# A nanobody against the archaeal protein MJ1316

The target is the MJ1316 RNA cyclic group end recognition domain-containing protein: MARSAREVLNALRWRNGFGLARAEIWVSDRTRPGAMRVVPGAEVTELGRRYFSTAHARIPYYKILRILYAAEVLFERKTPGR

The starting nanobody, numbered sequentially along its chain: EVQLVESGGGVVQPGGSLRLSCVASRITVSEDDMAWYRQTPGNQRDWLATIEDDGDLSYADSVKGRFTVSRDNAKNTVYLQMNSLRPEDTALYYCRDEKYDYWGQGTLVTVSS

Folding the sequences together gives this model.
Amino acid sequence: MARSAREVLNALRWRNGFGLARAEIWVSDRTRPGAMRVVPGAEVTELGRRYFSTAHARIPYYKILRILYAAEVLFERKTPGR
Amino acid sequence: EVQLVESGGGVVQPGGSLRLSCVASRITVSEDDMAWYRQTPGNQRDWLATIEDDGDLSYADSVKGRFTVSRDNAKNTVYLQMNSLRPEDTALYYCRDEKYDYWGQGTLVTVSS
């Protein structure tokens, strides 16, 4: 089974040899050019059940389009148009 | 076109209360995660509270215990009850549809003696 965005973020946070702070989290945002923005993994303060948090925002996992780590794509949403 | 219209802002003394309303059109507030944010001059918008489509509630630590988010599905309206207001709560308050990234234009709350 392909891992969910939440599962990927938790693996990066808790598994040996990884570090969430080095990830890039691509999040949909209709108000931005390209309809997305990048949240650095270093800004993540909490991984909740349905949301992850930064100092300023609480972002649903379903908004995550892509997660990059060490130039590899660890998660990519397969919805049409994204 | 989707519209979110906030109201209920005003001037209030420290320790006072206000209730903000966000009336939505062309979306159904019970089907989307709806949130409140606030913004002070020179800063980005900060998340305060969310009511999820299933009714689950969450709050930023800075407002937990003082603010309550709720909704009235028949009126397609989301509320923010603000109690025990402090001068640092002075801000422009925004309603947001988290699913589609719609924002209202904001309602101003000023807490001052």

All structures and binding outcomes here are computational predictions, and none has been measured.

## CDR1 and CDR2 around the target's Tyr51

Q: With tyrosine in place of Asp33, in CDR1, is the nanobody expected to keep, gain or lose binding?

A: It is likely to lose binding. Asp33 hydrogen-bonds to the target's Tyr51. Tyrosine instead bonds to the target's Arg50 and rests against Pro60 and Tyr62, while the binder's Asp56 gains a salt bridge to Arg49. The added contacts do not explain the loss, though a small acid may suit this positively charged target better.

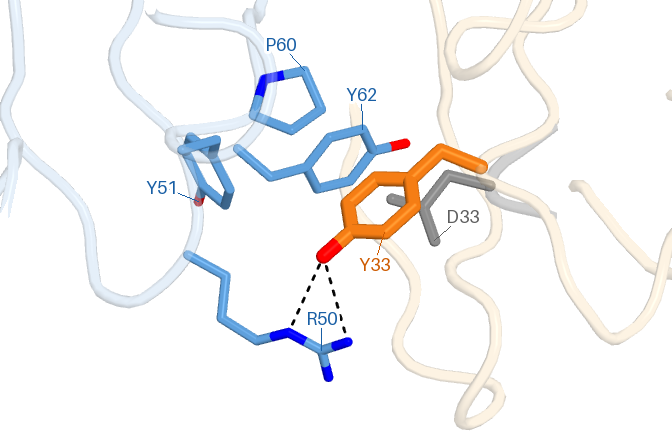
Tyrosine (orange) in place of Asp33 (gray), with the target's Arg50, Tyr51, Pro60 and Tyr62 (blue). Only one of the repeated predictions is pictured each time, with dashes for its possible hydrogen bonds; a bond that most other predictions lack is treated as absent in the text.

Q: Do phenylalanine in place of Asp33, aspartate in place of Thr50 and tryptophan in place of Tyr100 make a stronger predicted binder?

A: No, a far weaker one, with no reliable docked structure. In the baseline, the best design so far, Asp33 bonds to the target's Tyr51, Thr50 in CDR2 grazes it, and Tyr100 in CDR3 bonds through its backbone to the target's Arg30. A ring at 33 is again suspect, but this step cannot single it out.

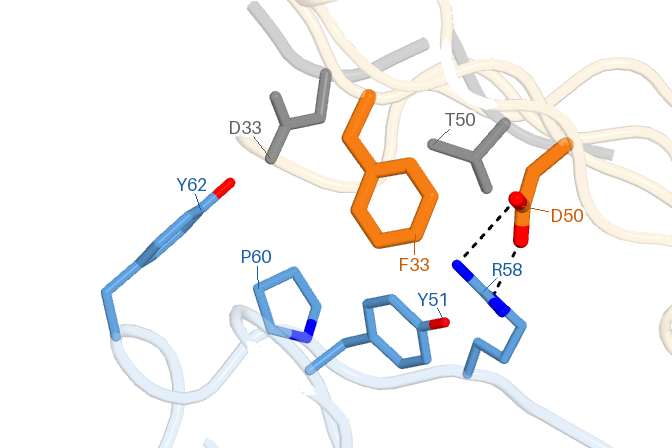
Phenylalanine in place of Asp33 and aspartate in place of Thr50, near the target's Tyr51, Arg58, Pro60 and Tyr62.

Q: With aspartate in place of Glu52, in CDR2, would the binder hold on more firmly?

A: Yes, it is predicted to, and this becomes the baseline. Glu52 forms a salt bridge with the target's Arg50 and leans on Tyr51. Aspartate keeps the bridge but lies against Arg50 itself, and the binder's Asp33 now presses on the target's Tyr62. The shorter acid may let the surfaces fit more closely.

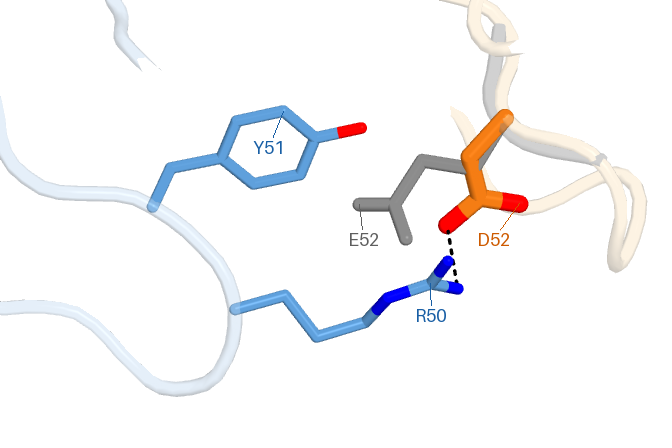
Aspartate in place of Glu52, beside the target's Arg50 and Tyr51.

## CDR2 and CDR3 against the target's basic residues

Q: Is predicted binding diminished by glutamate in place of Asp56, tyrosine in place of Arg96 and glutamine in place of Glu98?

A: No, it is enhanced, and all three mutations join the baseline. In CDR2, Glu56 reaches the target's Arg49 for a salt bridge, where aspartate had no lasting contact. In CDR3, Tyr96 removes a positive charge from near the target's Arg37 and Lys63. Gln98 keeps the backbone bond to Lys63, adds a hydrogen bond to the target's Arg58 backbone and rests on Pro60. Any of these could help, even as the binder's Asp33 and Lys99 stop packing against Tyr62.

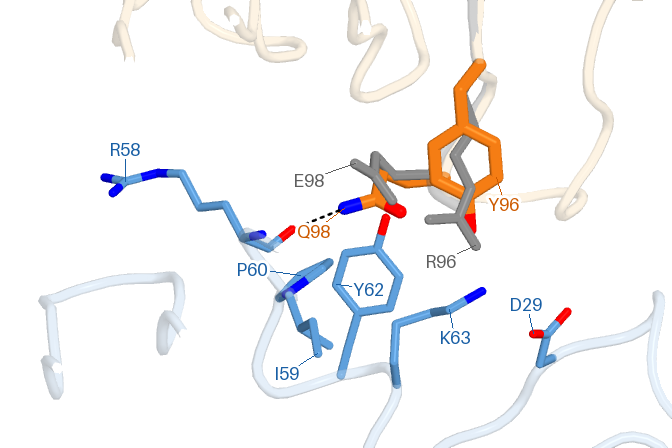
Glutamine in place of Glu98 and tyrosine in place of Arg96, near the target's Arg58, Pro60 and Lys63.

Q: What is expected from phenylalanine in place of Asp33, valine in place of Asp53 and threonine in place of Asp101?

A: A large loss of predicted binding, and no dependable model of the complex. The mutations remove acids that engage the target: Asp33 bonds to Tyr51 and Tyr62, Asp53 pairs with Arg50, and Asp101 pairs with Lys63 and bonds to the Arg30 backbone. Their separate costs are unknown.

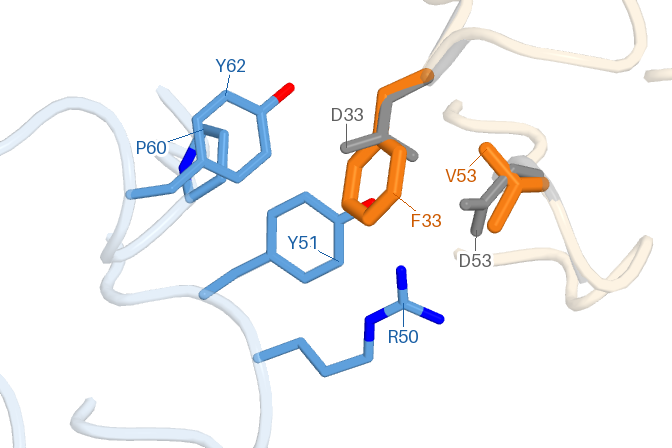
Phenylalanine in place of Asp33 and valine in place of Asp53, laid onto the baseline's pose near the target's Arg50, Tyr51 and Tyr62.

Q: Is a variant with isoleucine in place of Thr50, threonine in place of Asp52 and leucine in place of Asp53 stronger than the baseline?

A: No, it is computed to be much weaker. Ile50 sits against the target's Tyr51 and Arg58, which threonine only brushed. But positions 52 and 53 both give up their salt bridges to Arg50, and the binder's Asp33 loses its bond to Tyr62. Extra nonpolar contact apparently cannot make up for these combined losses.

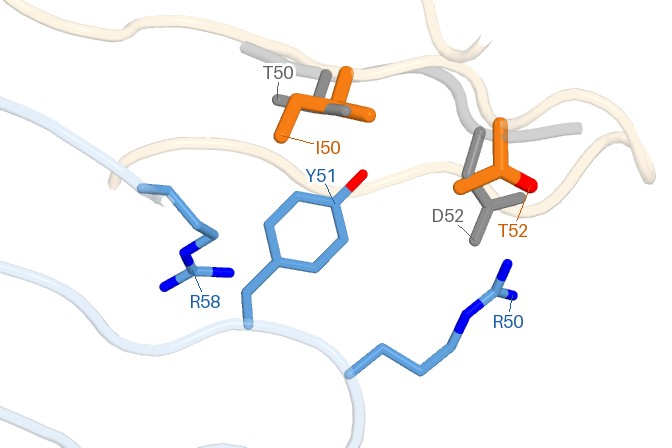
Threonine in place of Asp52 and isoleucine in place of Thr50, by the target's Arg50, Tyr51 and Arg58.

Q: Would glutamate in place of Asp52, threonine in place of Ser58 and glutamate in place of Asp101 give a firmer hold?

A: No, the modelled hold is far looser. Glu52 pairs with the target's Arg49 and Arg50, and Glu101 with Arg30 and Lys63. However, Glu101 lacks aspartate's bond to the Arg30 backbone, and Thr58 lacks serine's bond to the target's Arg58. The binder's Gln98 also loses its hydrogen bonds, and Asp33 its bond to Tyr62. Precise fit seems to matter more than extra salt bridges.

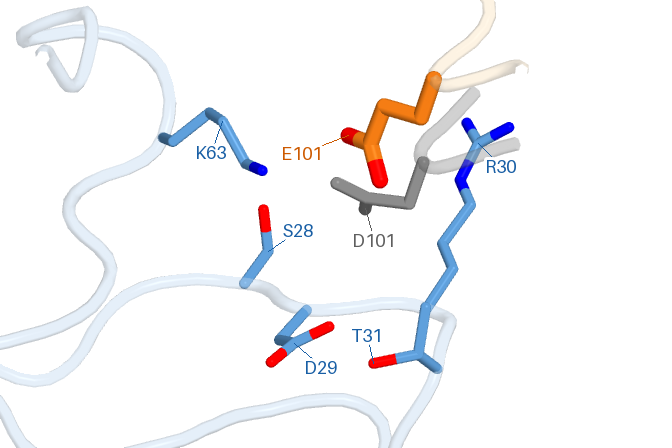
Glutamate in place of Asp101, near the target's Asp29, Arg30 and Lys63.

Q: Does methionine in place of Lys99, in CDR3, diminish predicted binding?

A: No, it is about the same, and the baseline stays. Lysine only skims the target's Tyr62, whereas methionine lies against the ring. A flexible nonpolar chain suits an aromatic surface, but brings no clear gain here.

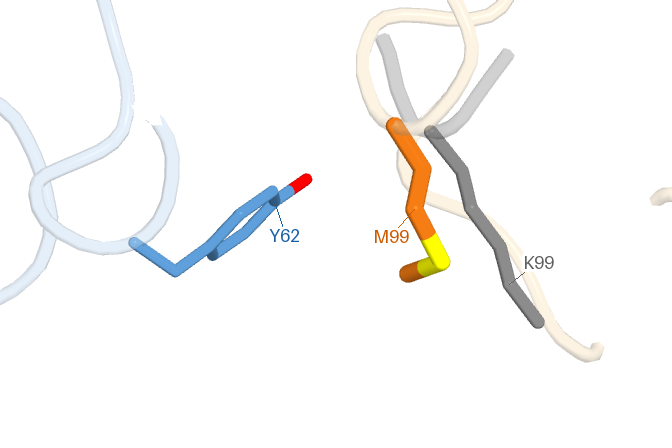
Methionine in place of Lys99, next to the target's Tyr62.

Q: Is binding expected to rise, hold or fall with glutamate in place of Asp52, serine in place of Glu56 and glutamate in place of Gln98?

A: It is likely to fall. Glu52 adds a salt bridge to the target's Arg58, and Glu98 adds one to Lys63 but drops the bond to the Arg58 backbone. Ser56 loses hold of Arg49, and the binder's Asp54 and Asp33 lose their bonds to Arg50 and Tyr62, respectively. Undoing the favorable shortening at 52 probably contributes.

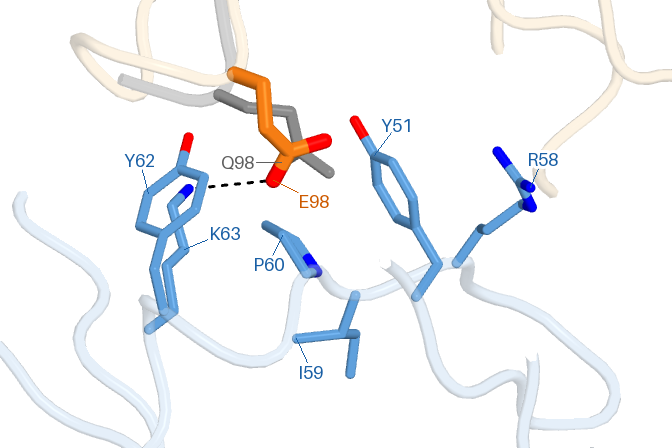
Glutamate in place of Gln98, near the target's Arg58, Pro60 and Lys63.

Q: Does lysine in place of Ser58, in CDR2, make a stronger binder?

A: No, the prediction is far weaker. Serine hydrogen-bonds to the target's Arg58. Lysine lies against that arginine instead, so a bond gives way to neighboring positive charges, which probably repel.

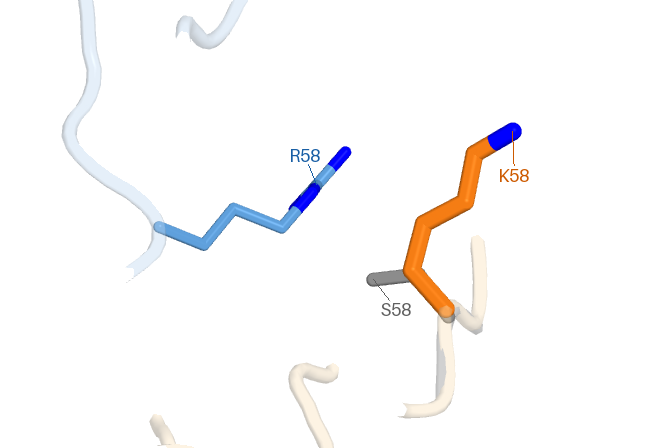
Lysine in place of the binder's Ser58, facing the target's Arg58.

## CDR3 at the target's Arg30 and Lys63

Q: Would the nanobody grip more firmly with glutamine in place of Asp101?

A: No, its predicted grip is much weaker, and the complex cannot be modelled with confidence. Despite the target's nearby Asp29, Asp101 nestles against that loop, bonds to the Arg30 backbone and pairs with Lys63. Glutamine is longer and neutral. Together with the earlier glutamate variant, this suggests that both length and charge matter.

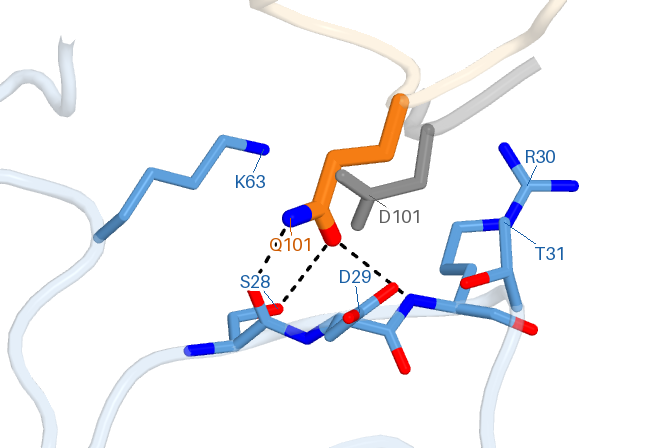
Glutamine in place of Asp101, by the target's Asp29, Arg30 and Lys63.

Q: Is binding diminished by serine in place of Thr50, leucine in place of Tyr100 and asparagine in place of Asp101?

A: Yes, predicted binding drops sharply, and no credible binding position emerges. Thr50 and Tyr100 make only glancing contact with the target in the baseline. Asparagine keeps the size of Asp101 but cannot form its salt bridge with the target's Lys63, making it the likeliest cause, though it is not tested alone.

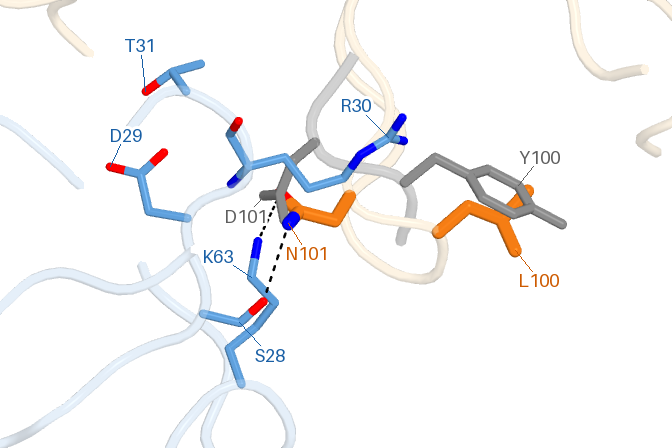
Asparagine in place of Asp101 and leucine in place of Tyr100, near the target's Asp29, Arg30 and Lys63.

## CDR2 and CDR3 near the target's Arg50, Arg58 and Tyr62

Q: With serine in place of Asp54, in CDR2, is binding expected to be kept, gained or lost?

A: It is likely to be kept, and the baseline is unchanged. The salt bridge to the target's Arg50 fades to a faint contact, while the binder's Asp33 gains packing against Tyr62. Asp52 and Asp53 also serve Arg50, which may make this acid dispensable.

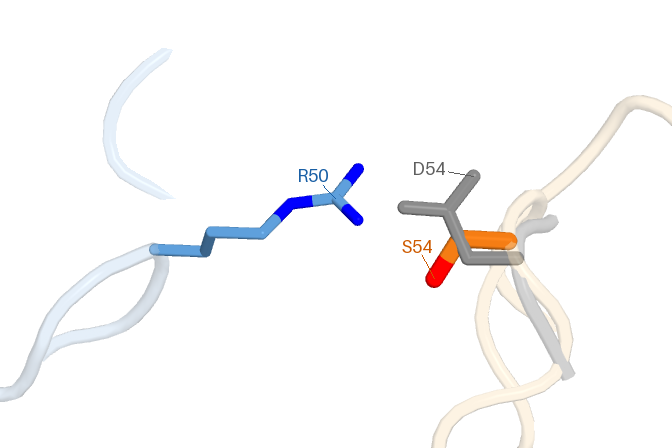
Serine in place of Asp54, beside the target's Arg50.

Q: Do tyrosine in place of Asp54, tyrosine in place of Ser58 and aspartate in place of Tyr96 strengthen predicted binding?

A: No, they weaken it greatly and leave the docking uncertain. In the baseline, Asp54 pairs with the target's Arg50, Ser58 bonds to Arg58 and Tyr96 grazes Lys63. Since the acid at 54 appears expendable, the added bulk or the change at 96 is more suspect than that lost charge.

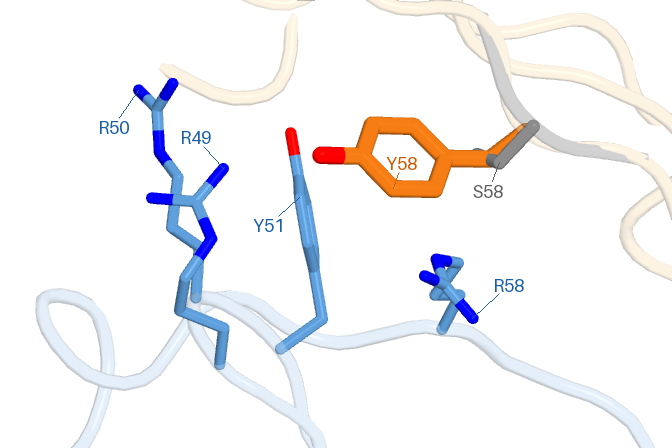
Tyrosine in place of Ser58, laid onto the baseline's pose near the target's Arg49, Arg50, Tyr51 and Arg58.

Q: Would tryptophan in place of Tyr96, in CDR3, tighten the hold?

A: No, the computed hold is far weaker, without a trustworthy bound structure. Tyrosine's slight contact with the target's Lys63 does not explain this. The larger ring may crowd the interface or disturb the base of CDR3.

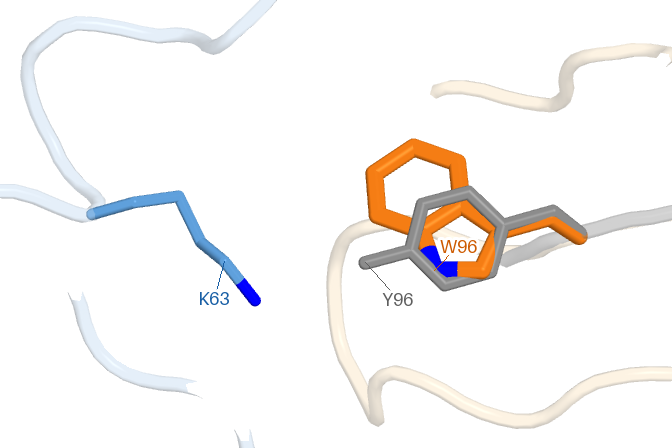
Tryptophan in place of Tyr96, laid onto the baseline's pose near the target's Lys63.

Q: Is predicted binding reduced by aspartate in place of Lys99?

A: Yes, greatly, and no convincing complex is found. Lysine only brushes the target's Tyr62, and methionine is tolerated, so losing the positive charge is an unlikely cause. A short acid may suit the ring poorly or reshape CDR3.

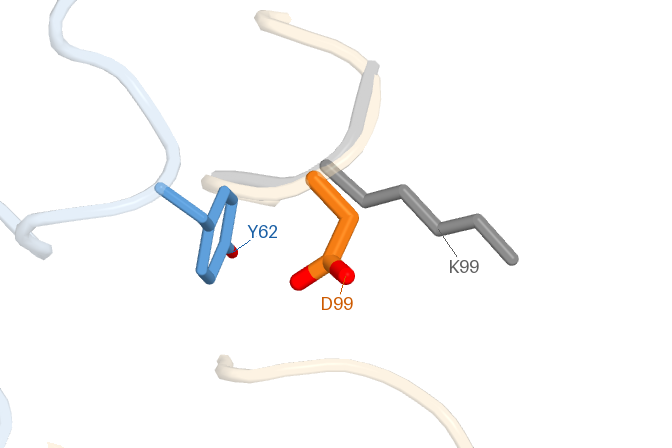
Aspartate in place of Lys99, laid onto the baseline's pose near the target's Tyr62.

Q: What is expected of binding with arginine in place of Ser58?

A: A large predicted loss, with no reliable placement on the target. Like lysine, arginine would bring bulk and positive charge to where serine bonds to the target's Arg58. Every variant replacing this serine fares much worse, suggesting that the site favors a small, neutral partner.

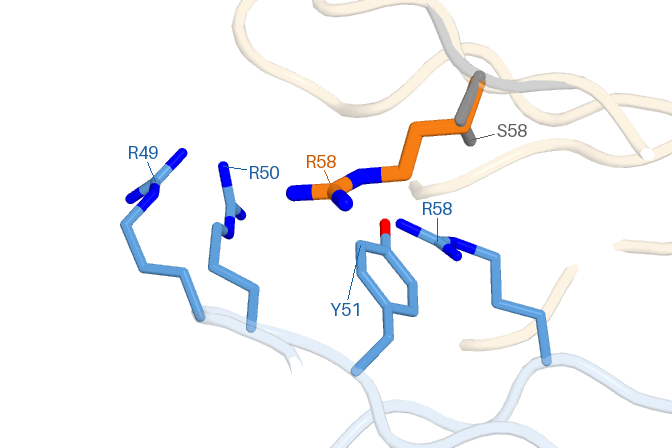
Arginine in place of the binder's Ser58, laid onto the baseline's pose near the target's Arg49, Arg50, Tyr51 and Arg58.

Q: Do arginine in place of Glu31, glycine in place of Asp53 and methionine in place of Lys99 make a stronger binder?

A: Yes, it is predicted to be stronger, and all three are carried forward. Position 31, in CDR1, has no lasting target contact before or after. Gly53 gives up the salt bridge to the target's Arg50, and Met99 settles against Tyr62. The binder's Asp33 also packs against Tyr62 but loses its bond to Tyr51, and Gln98 loses its bond to the Arg58 backbone. The contacts do not explain the gain. Methionine alone made little difference, so Arg31 or Gly53 probably contributes, perhaps through loop shape.

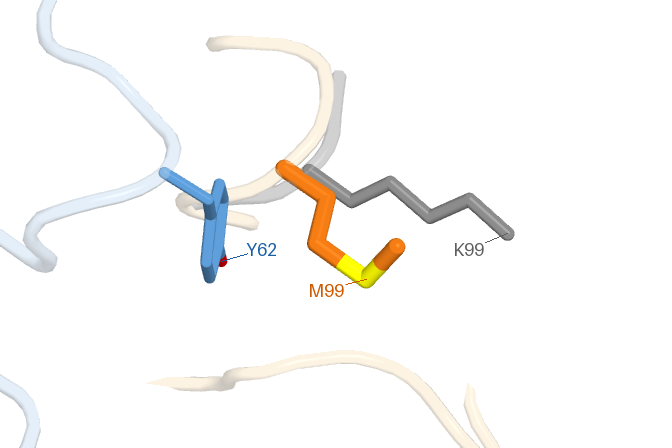
Methionine in place of Lys99, with the target's Tyr62.

## The whole interface

This last variant is the best overall, with a confidently modelled interface and far better predicted binding than the start: EVQLVESGGGVVQPGGSLRLSCVASRITVSRDDMAWYRQTPGNQRDWLATIDGDGELSYADSVKGRFTVSRDNAKNTVYLQMNSLRPEDTALYYCYDQMYDYWGQGTLVTVSS

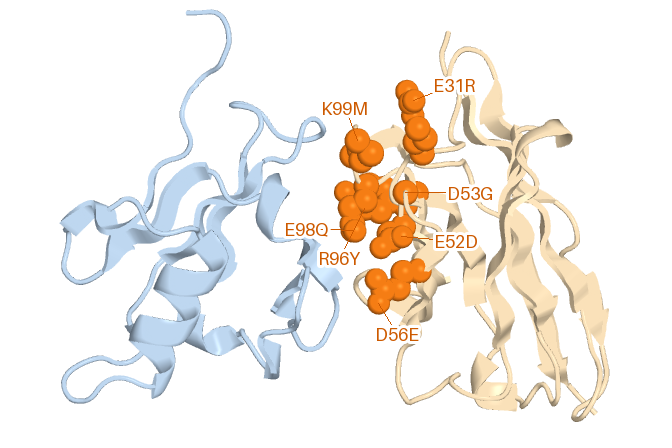
The final complex, with the target pale blue, the binder pale orange and the side chains that differ from the start as orange spheres.

The predictions favor well-placed acids against this basic surface. The binder's Asp101, which engages the target's Arg30 backbone and Lys63, has no successful substitute among those tried. In CDR2, aspartate beats glutamate at 52 against Arg50, and Glu56 reaches Arg49. The acids at 53 and 54 each appear dispensable.

Around the target's Pro60 and Tyr62, the favored design uses a small acid at 33, a polar Gln98 and a long Met99, although lysine does about as well there. It keeps tyrosine at 96 and serine at 58. The framework residues Gln44, Asp46 and Trp47, never varied, hold the target's His56 to Arg58 stretch through hydrogen bonds and packing.

The predictions argue against a ring at the binder's position 33, positive charge at 58, tryptophan at 96, aspartate at 99 and replacing Asp101. They also favor judging the whole fit, since new salt bridges can accompany weaker computed binding.